# Mutating a minibinder against a universal stress protein

The target was a universal stress protein from Actinomycetota.

Target sequence: MQTVSRPDLEHRDTRGIGPARGHVRTLASALSYAARVAGTIVVGVDESAAARAALRFAAEEAGLRGARLVAVHAWTYFAAPGIGEPGMAMPEGDVPGLLEAEREAAEKRLRRAIDEAFPGGSQVEVEARLVDSDAAHALLSQGVGADLIVVGSRGRGDIASALLGSVSSHVVHHADCPVVVVKAPG

Starting binder sequence: MSDDSLNFDGPFLFSLSFKDKYKGVKFLAGLDEDGNIKFVEDLNKTKVGEEVKEDIKKEFLKRFKYLLRR

Here is the predicted structure of the unmutated complex.
Amino acid sequence: MQTVSRPDLEHRDTRGIGPARGHVRTLASALSYAARVAGTIVVGVDESAAARAALRFAAEEAGLRGARLVAVHAWTYFAAPGIGEPGMAMPEGDVPGLLEAEREAAEKRLRRAIDEAFPGGSQVEVEARLVDSDAAHALLSQGVGADLIVVGSRGRGDIASALLGSVSSHVVHHADCPVVVVKAPG
Amino acid sequence: MSDDSLNFDGPFLFSLSFKDKYKGVKFLAGLDEDGNIKFVEDLNKTKVGEEVKEDIKKEFLKRFKYLLRR
């Protein structure tokens, strides 16, 4: 006889204070997270008008899909002009402090770009991600497993006559998922 | 004048890769403001036929159908 009634619904022991809810919450949170992650959209961010348009497009698309949005900004201390060269890349001063200052400056640029794209706030959560690499590599690496990569047609240093800038061209050729290239107005 | 100077003038370009269906096929295409899809470049130079191009358009519409509301 394995038909056991379930009469224990009223045997609440902890009066609403219970670490047992933590266990149930952990499993339910994992299942809820998996159910809520419909996909991931990665967008490249710099201070260009095309990147701002790309960020706005990506946020709207993420909202429509119920996807998470990851805004990626690339930086590298050693790629800056005059920094990272032998003999010149090691200034006499506080090298760790200089590296942290450059990282903080990159983070401020990323936050500013997000704020400028969404002056009244974004309707979707934007996960800001700072990546220490060149921009194309950052997008491709963060785009692994993504459902969509969104980039501006040209970045800050690109030649205006080209249909695609260097980053957008590289990402389009090498990404394993769809890429949307957003052109700046005018 | 060469038509190579013709650029897509709409606000969006996109690429699609078909690794699970059409290995090595990738296109750059544009969506103009009228909702028309124009193929700009066969990125892997696969020289696929019109049936594959129509599948690419259908895949675009499945993934980006909200763009056509604009």
């Amino acid at each position: 006889m394995q038909t056991v009634s379930r009469p224990d619904l009223e045997h609440r022991d902890t009066r609403g204070i219970g670490p047992a809810r933590g266990h149930v919450r952990t499993l339910a949170s994992a299942l809820s997270y998996a159910a809520r992650v419909a996909g991931t959209i990665v967008v490249g961010v710099d201070e260009s008008a095309a990147a701002r348009a790309a960020l706005r497009f990506a946020a709207e698309e993420a909202g429509l899909r119920g996807a998470r949005l990851v805004a990626v900004h690339a930086w590298t201390y050693f790629a800056a002009p005059g920094i990272g060269e032998p003999g010149m890349a090691m200034p006499e001063g506080d090298v760790p402090g200089l590296l942290e200052a450059e990282r903080e400056a990159a983070e401020k640029r990323l936050r500013r770009a997000i704020d400028e794209a969404f002056p009244g706030g974004s309707q979707v959560e934007v996960e800001a991600r700072l990546v220490d690499s060149d921009a194309a590599h950052a997008l491709l690496s963060q785009g692994v497993g993504a459902d969509l990569i969104v980039v501006g047609s040209r970045g800050r240093g690109d030649i205006a006559s080209a249909l695609l800038g260097s980053v957008s061209s590289h990402v389009v050729h090498h990404a394993d998922c769809p890429v949307v290239v957003v052109k700046a107005p005018g | 004048m060469s038509d190579d100077s013709l650029n897509f003038d709409g606000p969006f370009l996109f690429s699609l890769s078909f690794k699970d269906k059409y290995k090595g096929v990738k296109f750059l295409a544009g969506l103009d403001e009228d909702g028309n899809i124009k193929f700009v470049e066969d990125l892997n130079k696969t020289k696929v036929g019109e049936e594959v191009k129509e599948d690419i358009k259908k895949e675009f519409l499945k993934r980006f159908k909200y763009l056509l509301r604009r």

Every gain, loss and unchanged result below, like every structure, was estimated by computation rather than measured.

## Round 1: N7Y, K26Q

N7Y with K26Q gave a predicted loss relative to the starting design, which remained the current lead. Binder N7 had no stable target contact, but K26 had hydrogen-bonded to the backbone of target V172, H173 and A175. Glutamine is shorter and uncharged, so it may have served those carbonyls less well. The variant could not be placed reliably on the target, leaving its contacts unknown.

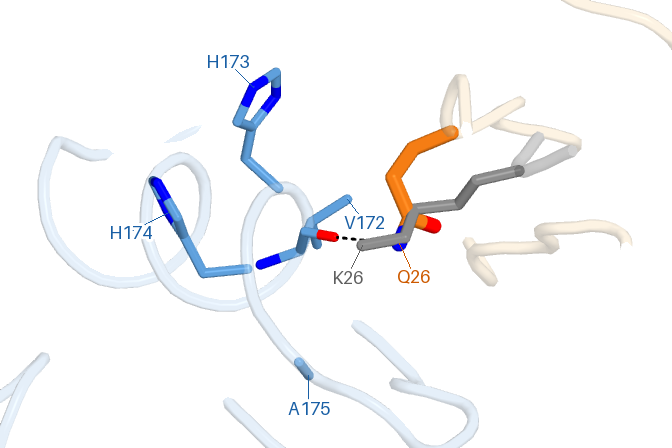
K26Q beside target V172, H173, H174 and A175, with the old side chain in gray, the new one in orange and target residues in blue. These views use one predicted model apiece and draw its polar contacts as dashes; the text goes by what most predictions agree on, which may be fewer bonds.

## Round 2: G10L, V40S, L67P

Predicted binding was much weaker with G10L, V40S and L67P, and they were dropped. Binder G10 had made a backbone hydrogen bond to target K183, V40 had grazed target L163, and L67 had rested against target F57. No dependable binding mode emerged. Replacing glycine and introducing proline both restrict the backbone, so either could have disturbed a contacting loop.

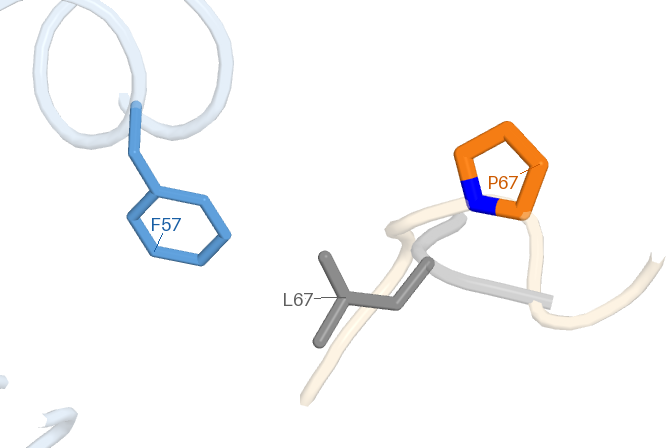
L67P near target F57, with the variant overlaid on the earlier design's pose.

## Round 3: P11A, L28R, L67W, R69I

P11A, L28R, L67W and R69I together were predicted to diminish binding sharply and were not kept. Binder P11 had paired its backbone with target K183, while L28 and L67 had covered target L164 and F57. R69 had no lasting contact. The new placement was uncertain, but a charged arginine facing a target leucine was one plausible liability.

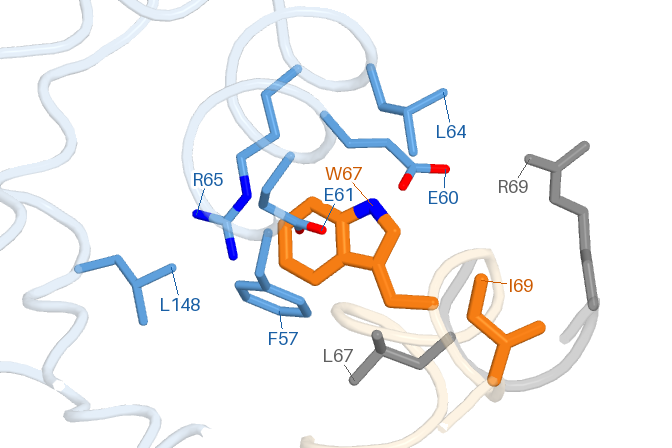
L67W and R69I, overlaid on the earlier pose, with target F57, E60, E61, L64, R65 and L148.

## Round 4: S15G, F64Y, L67F

A large predicted loss followed S15G, F64Y and L67F, so the current lead stood. Binder S15 had held the backbone of target V179 through both its main chain and its hydroxyl. Glycine lacks that hydroxyl and tends to loosen strands. Binder F64 had brushed target L148, P178 and V180, and L67 had met target F57. Without a trustworthy model of the variant complex, their roles stayed unresolved.

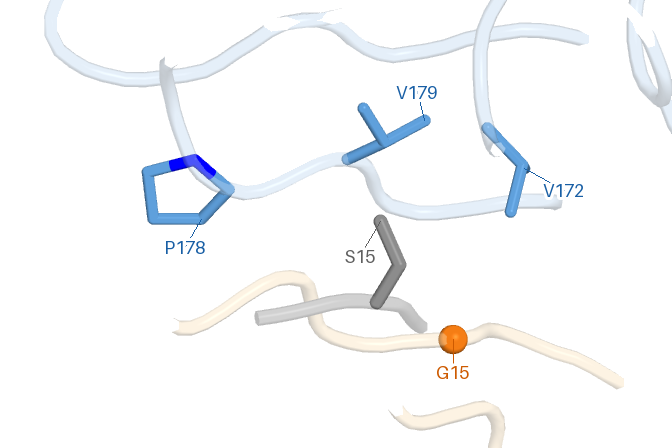
S15G alongside target V172, P178 and V179.

## Round 5: L43Y, F64V, R69W

The combination of L43Y, F64V and R69W made predicted binding far weaker and was discarded. Binder L43 had fitted against target V172 and H173, where tyrosine may have been too bulky. Valine at binder position 64 offered less reach toward the nonpolar residues that phenylalanine had skimmed, and R69 had no steady partner to lose. The variant found no convincing position on the target.

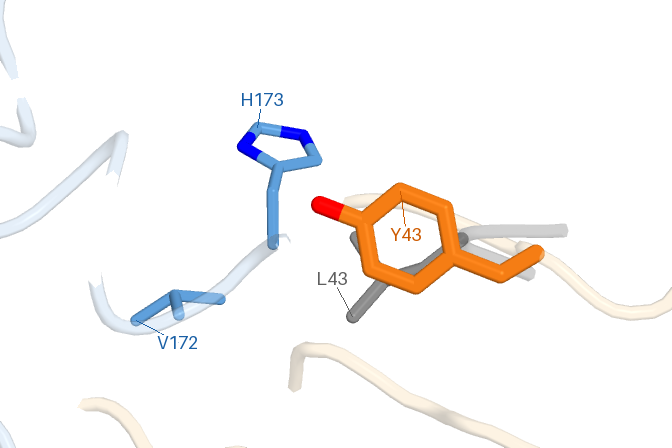
L43Y next to target V172 and H173.

## Round 6: S15E, K19G, R63F, R69I

S15E, K19G, R63F and R69I produced a large predicted loss, leaving the starting design in front. Binder K19 had formed a salt bridge with target D176, which glycine cannot make, and S15E put a long acidic side chain where serine had bonded to target V179. Neither binder arginine had engaged the target consistently. The modelled arrangement was too uncertain to show which change mattered.

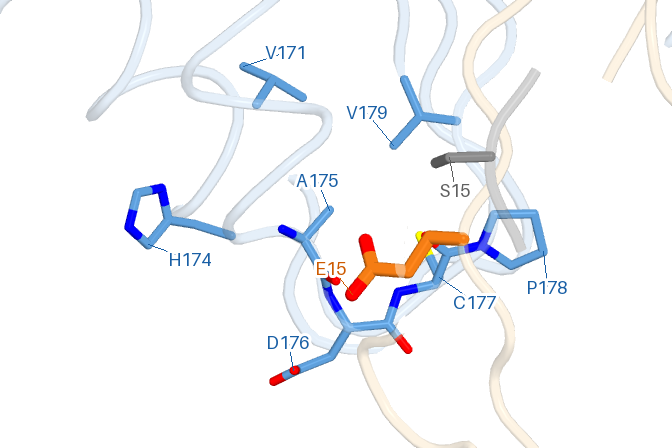
S15E, overlaid on the earlier pose, with target V171, H174, A175, D176, C177, P178 and V179.

## Round 7: E41K, D42E, R63I, K65P

E41K, D42E, R63I and K65P were predicted to boost binding, and all four entered the current lead. Only position 63 gained direct contacts: in the binder's helix, I63 packed against target P178 and made a backbone hydrogen bond to target R65. Binder F64 also settled against target E61. Meanwhile, the binder's S15 hydroxyl lost its bond to target V179, and K26 lost its bond to target H173. Isoleucine suits a nonpolar proline ring, though its contribution was not tested alone.

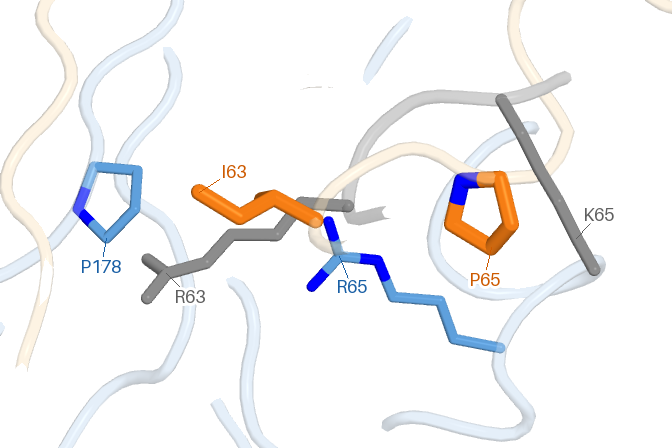
R63I and K65P with target R65 and P178.

## Round 8: P11E, S15A, I63L

With P11E, S15A and I63L, predicted binding fell steeply, and the round 7 design was retained. Binder P11 and S15 had paired with the backbone of target K183 and V179, S15 had also nestled against target V172 and V179, and I63 had contacted target P178 and R65. The variant had no reliable placement. Two substitutions were conservative, so either the fit was exacting or losing the rigid proline was costly.

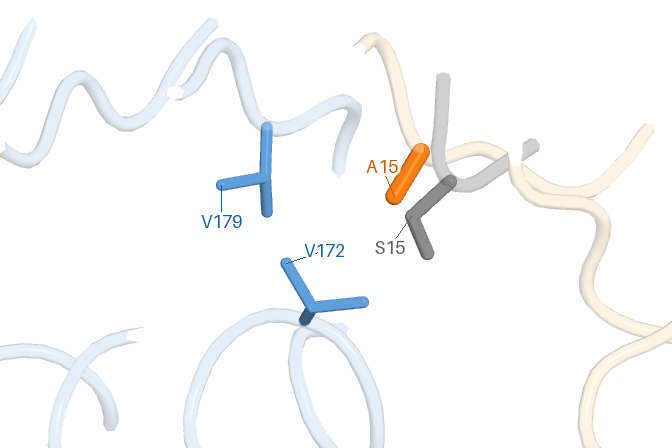
S15A facing target V172 and V179.

## Round 9: S15V, K26W, Y66W, R70K

S15V, K26W, Y66W and R70K brought a large predicted loss and were set aside. Tryptophan could not reproduce the amine with which binder K26 had bonded to target V172 and A175, and valine may have crowded the space around binder S15. Binder Y66 had leaned on target L64, while R70 had touched target F57 and formed salt bridges with target E60 and E61. What survived was unclear because the complex was modelled with little certainty.

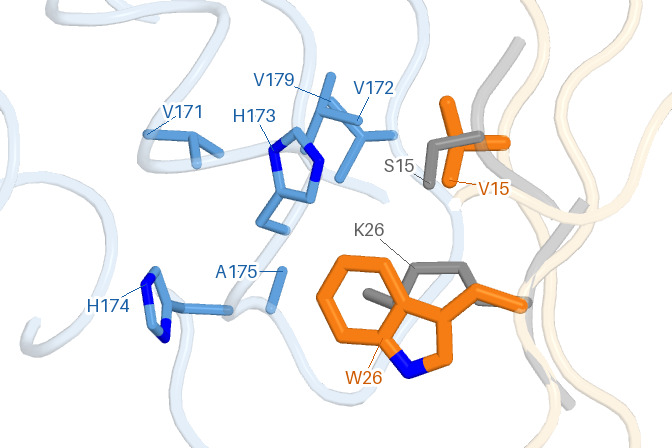
K26W and S15V, overlaid on the earlier pose, with target V171, V172, H173, H174, A175 and V179.

## Round 10: F14W, S17A, Y66R

Predicted binding was weaker after F14W, S17A and Y66R, which were not adopted. Binder F14 had spanned target F57 and V180, whereas W14 kept only V180. Binder position 66 moved from target L64 to E60, and position 17 stayed out of contact. The binder shifted, regaining the K26 bond to target H173 but losing both I63 contacts and the packing of F64 against target L148. The larger indole ring may have contributed to that displacement.

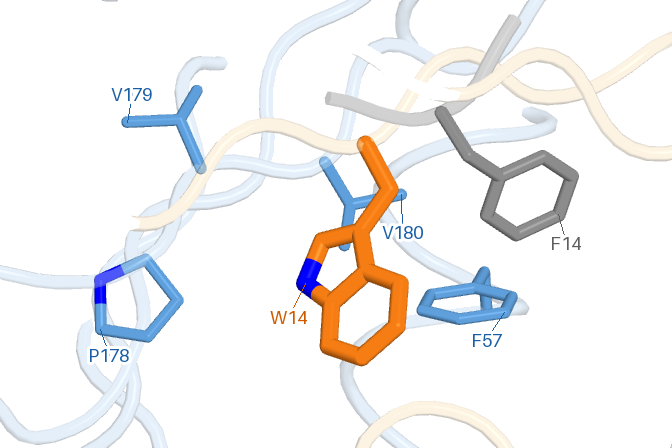
F14W among target F57, P178, V179 and V180.

## Round 11: L13A, K19D, K53E, L67F

L13A, K19D, K53E and L67F were predicted to diminish binding greatly, and the current lead was unchanged. Binder L13 had paired with the backbone of target V181 and covered target L163, which alanine would struggle to reach. Neither binder lysine had a steady contact in this background, and L67 only grazed target F57. Lost hydrophobic packing was a reasonable explanation, but no credible bound structure supported it.

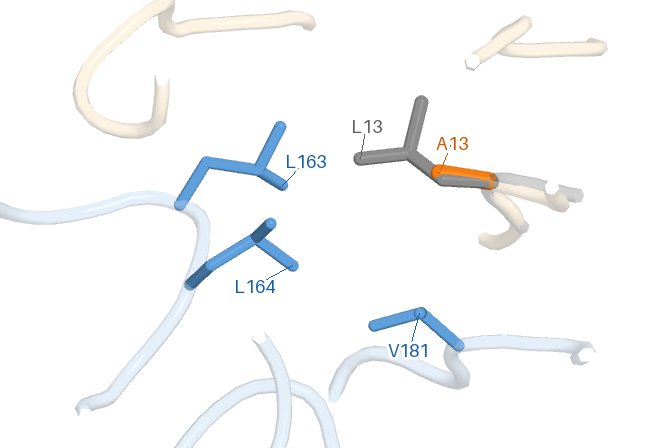
L13A with target L163, L164 and V181.

## Round 12: F12Y, A29L

F12Y and A29L yielded a predicted gain and were both carried forward. Binder Y12 lay against target F57 and V182 just as phenylalanine had, preserving an aromatic ring on that nonpolar patch. Position 29, in the binder's second strand, made no stable target contact before or after. Binder K26 recovered its hydrogen bond to target H173, so the benefit may have been indirect.

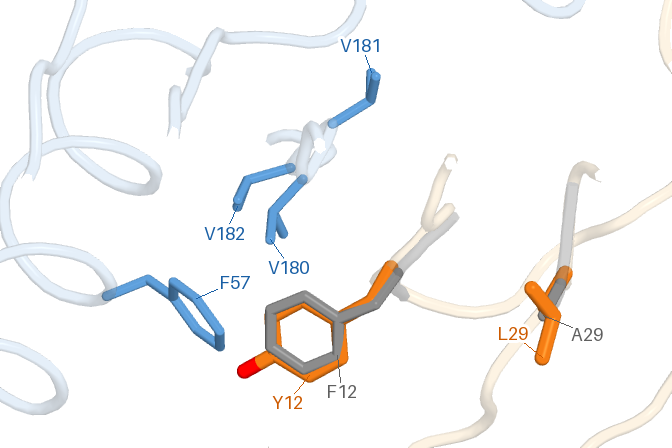
F12Y and A29L with target F57, V180, V181 and V182.

## Round 13: L6F, Y12F, R69Y

Predicted binding was essentially unchanged by L6F, Y12F and R69Y, so the round 12 design remained the current lead. Binder F6 packed against target L163, which leucine had only brushed, and position 69 still had no partner. Restoring binder F12 preserved the contacts with target F57 and V182. This suggested that the tyrosine hydroxyl was dispensable, unless the other mutations masked its removal.

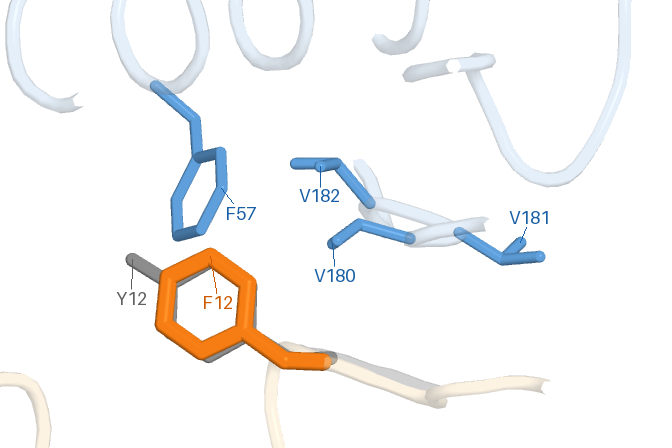
Y12F beside target F57, V180, V181 and V182.

## Round 14: G10A, F14I, S15N

G10A, F14I and S15N led to a large predicted loss and were rejected. Binder position 10 still skimmed target K183, and I14 still met target V180. N15 kept the strand pairing and added hydrogen bonds to the backbone of target V172 and V179. However, the binder moved: Y66 gained contacts with target R65, while L13 left target L163 and L67 left target F57. The added polar contacts apparently did not compensate for the lost hydrophobic ones.

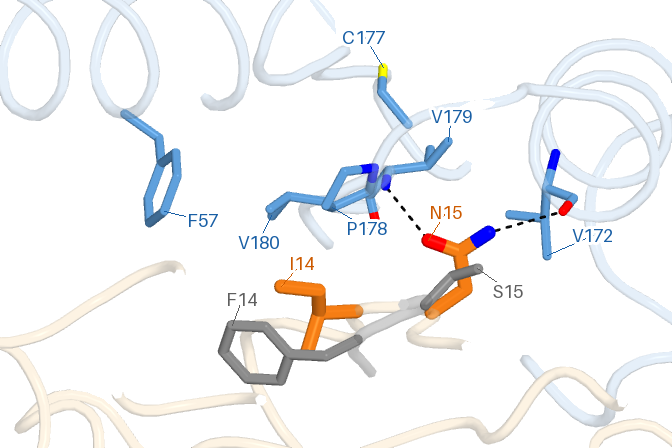
S15N and F14I with target F57, V172, C177, P178, V179 and V180.

## Round 15: F14L, Y66V, R69Q

F14L, Y66V and R69Q had a roughly neutral effect on predicted binding and were not retained. Binder L14 only lightly touched target P178, V179 and V180, V66 lost tyrosine's contact with target L64, and Q69 stayed unengaged. The binder repositioned, and K26 lost its bonds to target V172 and H173. The contacts did not explain why so much was tolerated.

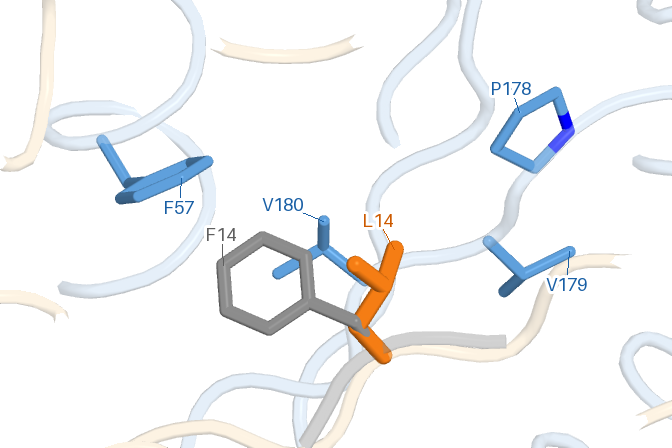
F14L near target F57, P178, V179 and V180.

## Round 16: V40I, G49S, L68F

Predicted binding was stronger with V40I, G49S and L68F, and this variant became the current lead. None of these binder positions, one in the third strand and two in loops, held a steady target contact before or after. The only addition was binder L13 packing against target L164. Subtle changes within the binder may have altered how it presented its first strand.

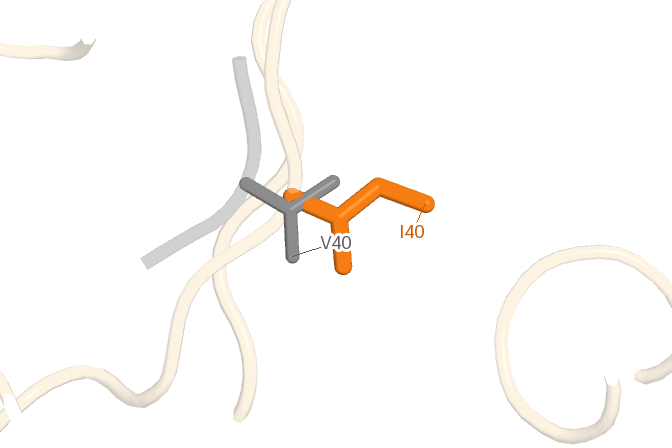
V40I, with no target residue close enough to be drawn.

## Round 17: L6K, V48I, I56V

L6K, V48I and I56V gave a predicted gain and were incorporated into the current lead. The two binder loop positions and helical position 56 had no stable contact with the target in either design, and binder L13 lost its new contact with target L164. The interface contacts therefore did not account for the result.

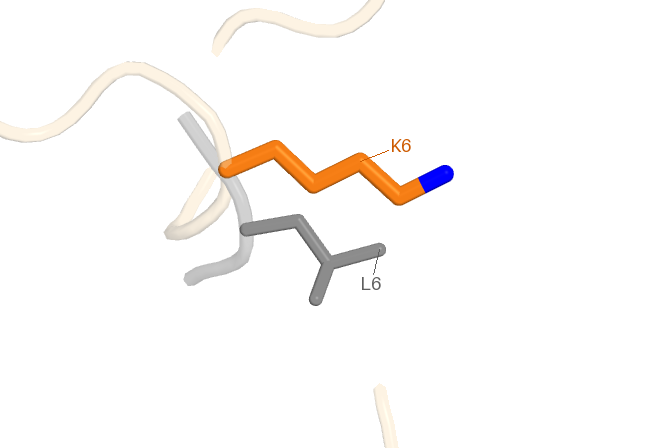
L6K, with no target residue near enough to appear.

## Round 18: K26V, L43R, N44L

K26V, L43R and N44L were predicted to diminish binding severely and were not kept. Binder K26 had bonded to target V172 and A175 and lain against V172 and H173, but V26 merely grazed V172. Binder R43 lost leucine's packing on V172 and H173, and L44 lost a faint contact with H173.

In the shifted complex, binder F8, S15 and L16 gained contacts with target K183, V179 and P178, respectively, while binder L13 and F14 lost packing against target V181 and F57. Releasing the target's helix end probably contributed to the loss.

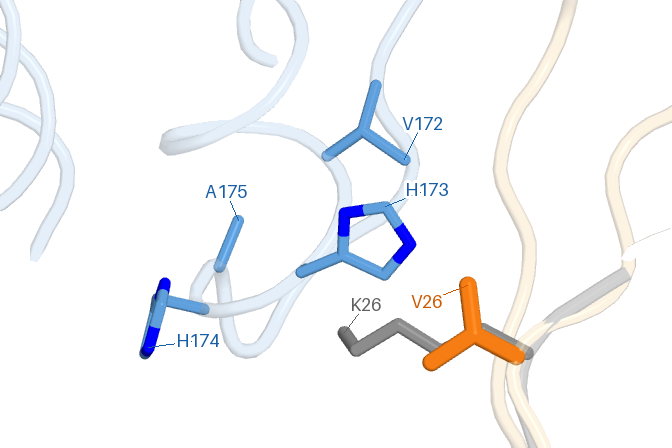
K26V beside target V172, H173, H174 and A175.

## The final design

The best design was that of round 17, with far stronger predicted binding than the start and a confidently modelled interface. It combined the mutations from rounds 7, 12, 16 and 17.

Final binder sequence: MSDDSKNFDGPYLFSLSFKDKYKGVKFLLGLDEDGNIKFIKELNKTKISEEVKEDVKKEFLKIFPYLFRR

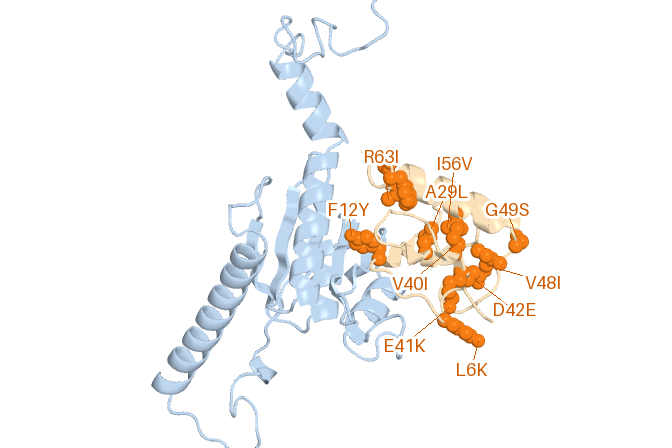
The whole final complex, with the target in pale blue, the binder in pale orange and side chains that differ from the start as orange spheres.

## What this target wants from a binder

The predictions favored a binder strand paired with the target's V179–K183 strand, through backbone bonds from binder P11, L13 and S15. Along it, they favored an aromatic ring at position 12 against target F57 and V182, leucine at 13 against target L163, and a small serine at 15. Every variant replacing S15 showed a large predicted loss. Binder F14 covered target F57 and V180; a variant with leucine there was tolerated, while those with tryptophan or isoleucine fared worse.

At the target's V172–A175 helix end, the models favored binder K26 for hydrogen bonding and L43 for packing. Binder L28 added cover on target L163. Near the binder's C-terminus, I63 met target P178, F64 met target E61, L148 and V180, and L67 met target F57. Binder Y66, against target L64, appeared more replaceable.

The predictions argued against enlarging position 15, removing the amine at 26, putting charge at 28 or 43, and replacing G10, P11 or L67. Because mutations always came in groups, these preferences remain inferences. Predicted gains came from variants that preserved the core contacts and mostly changed residues outside them.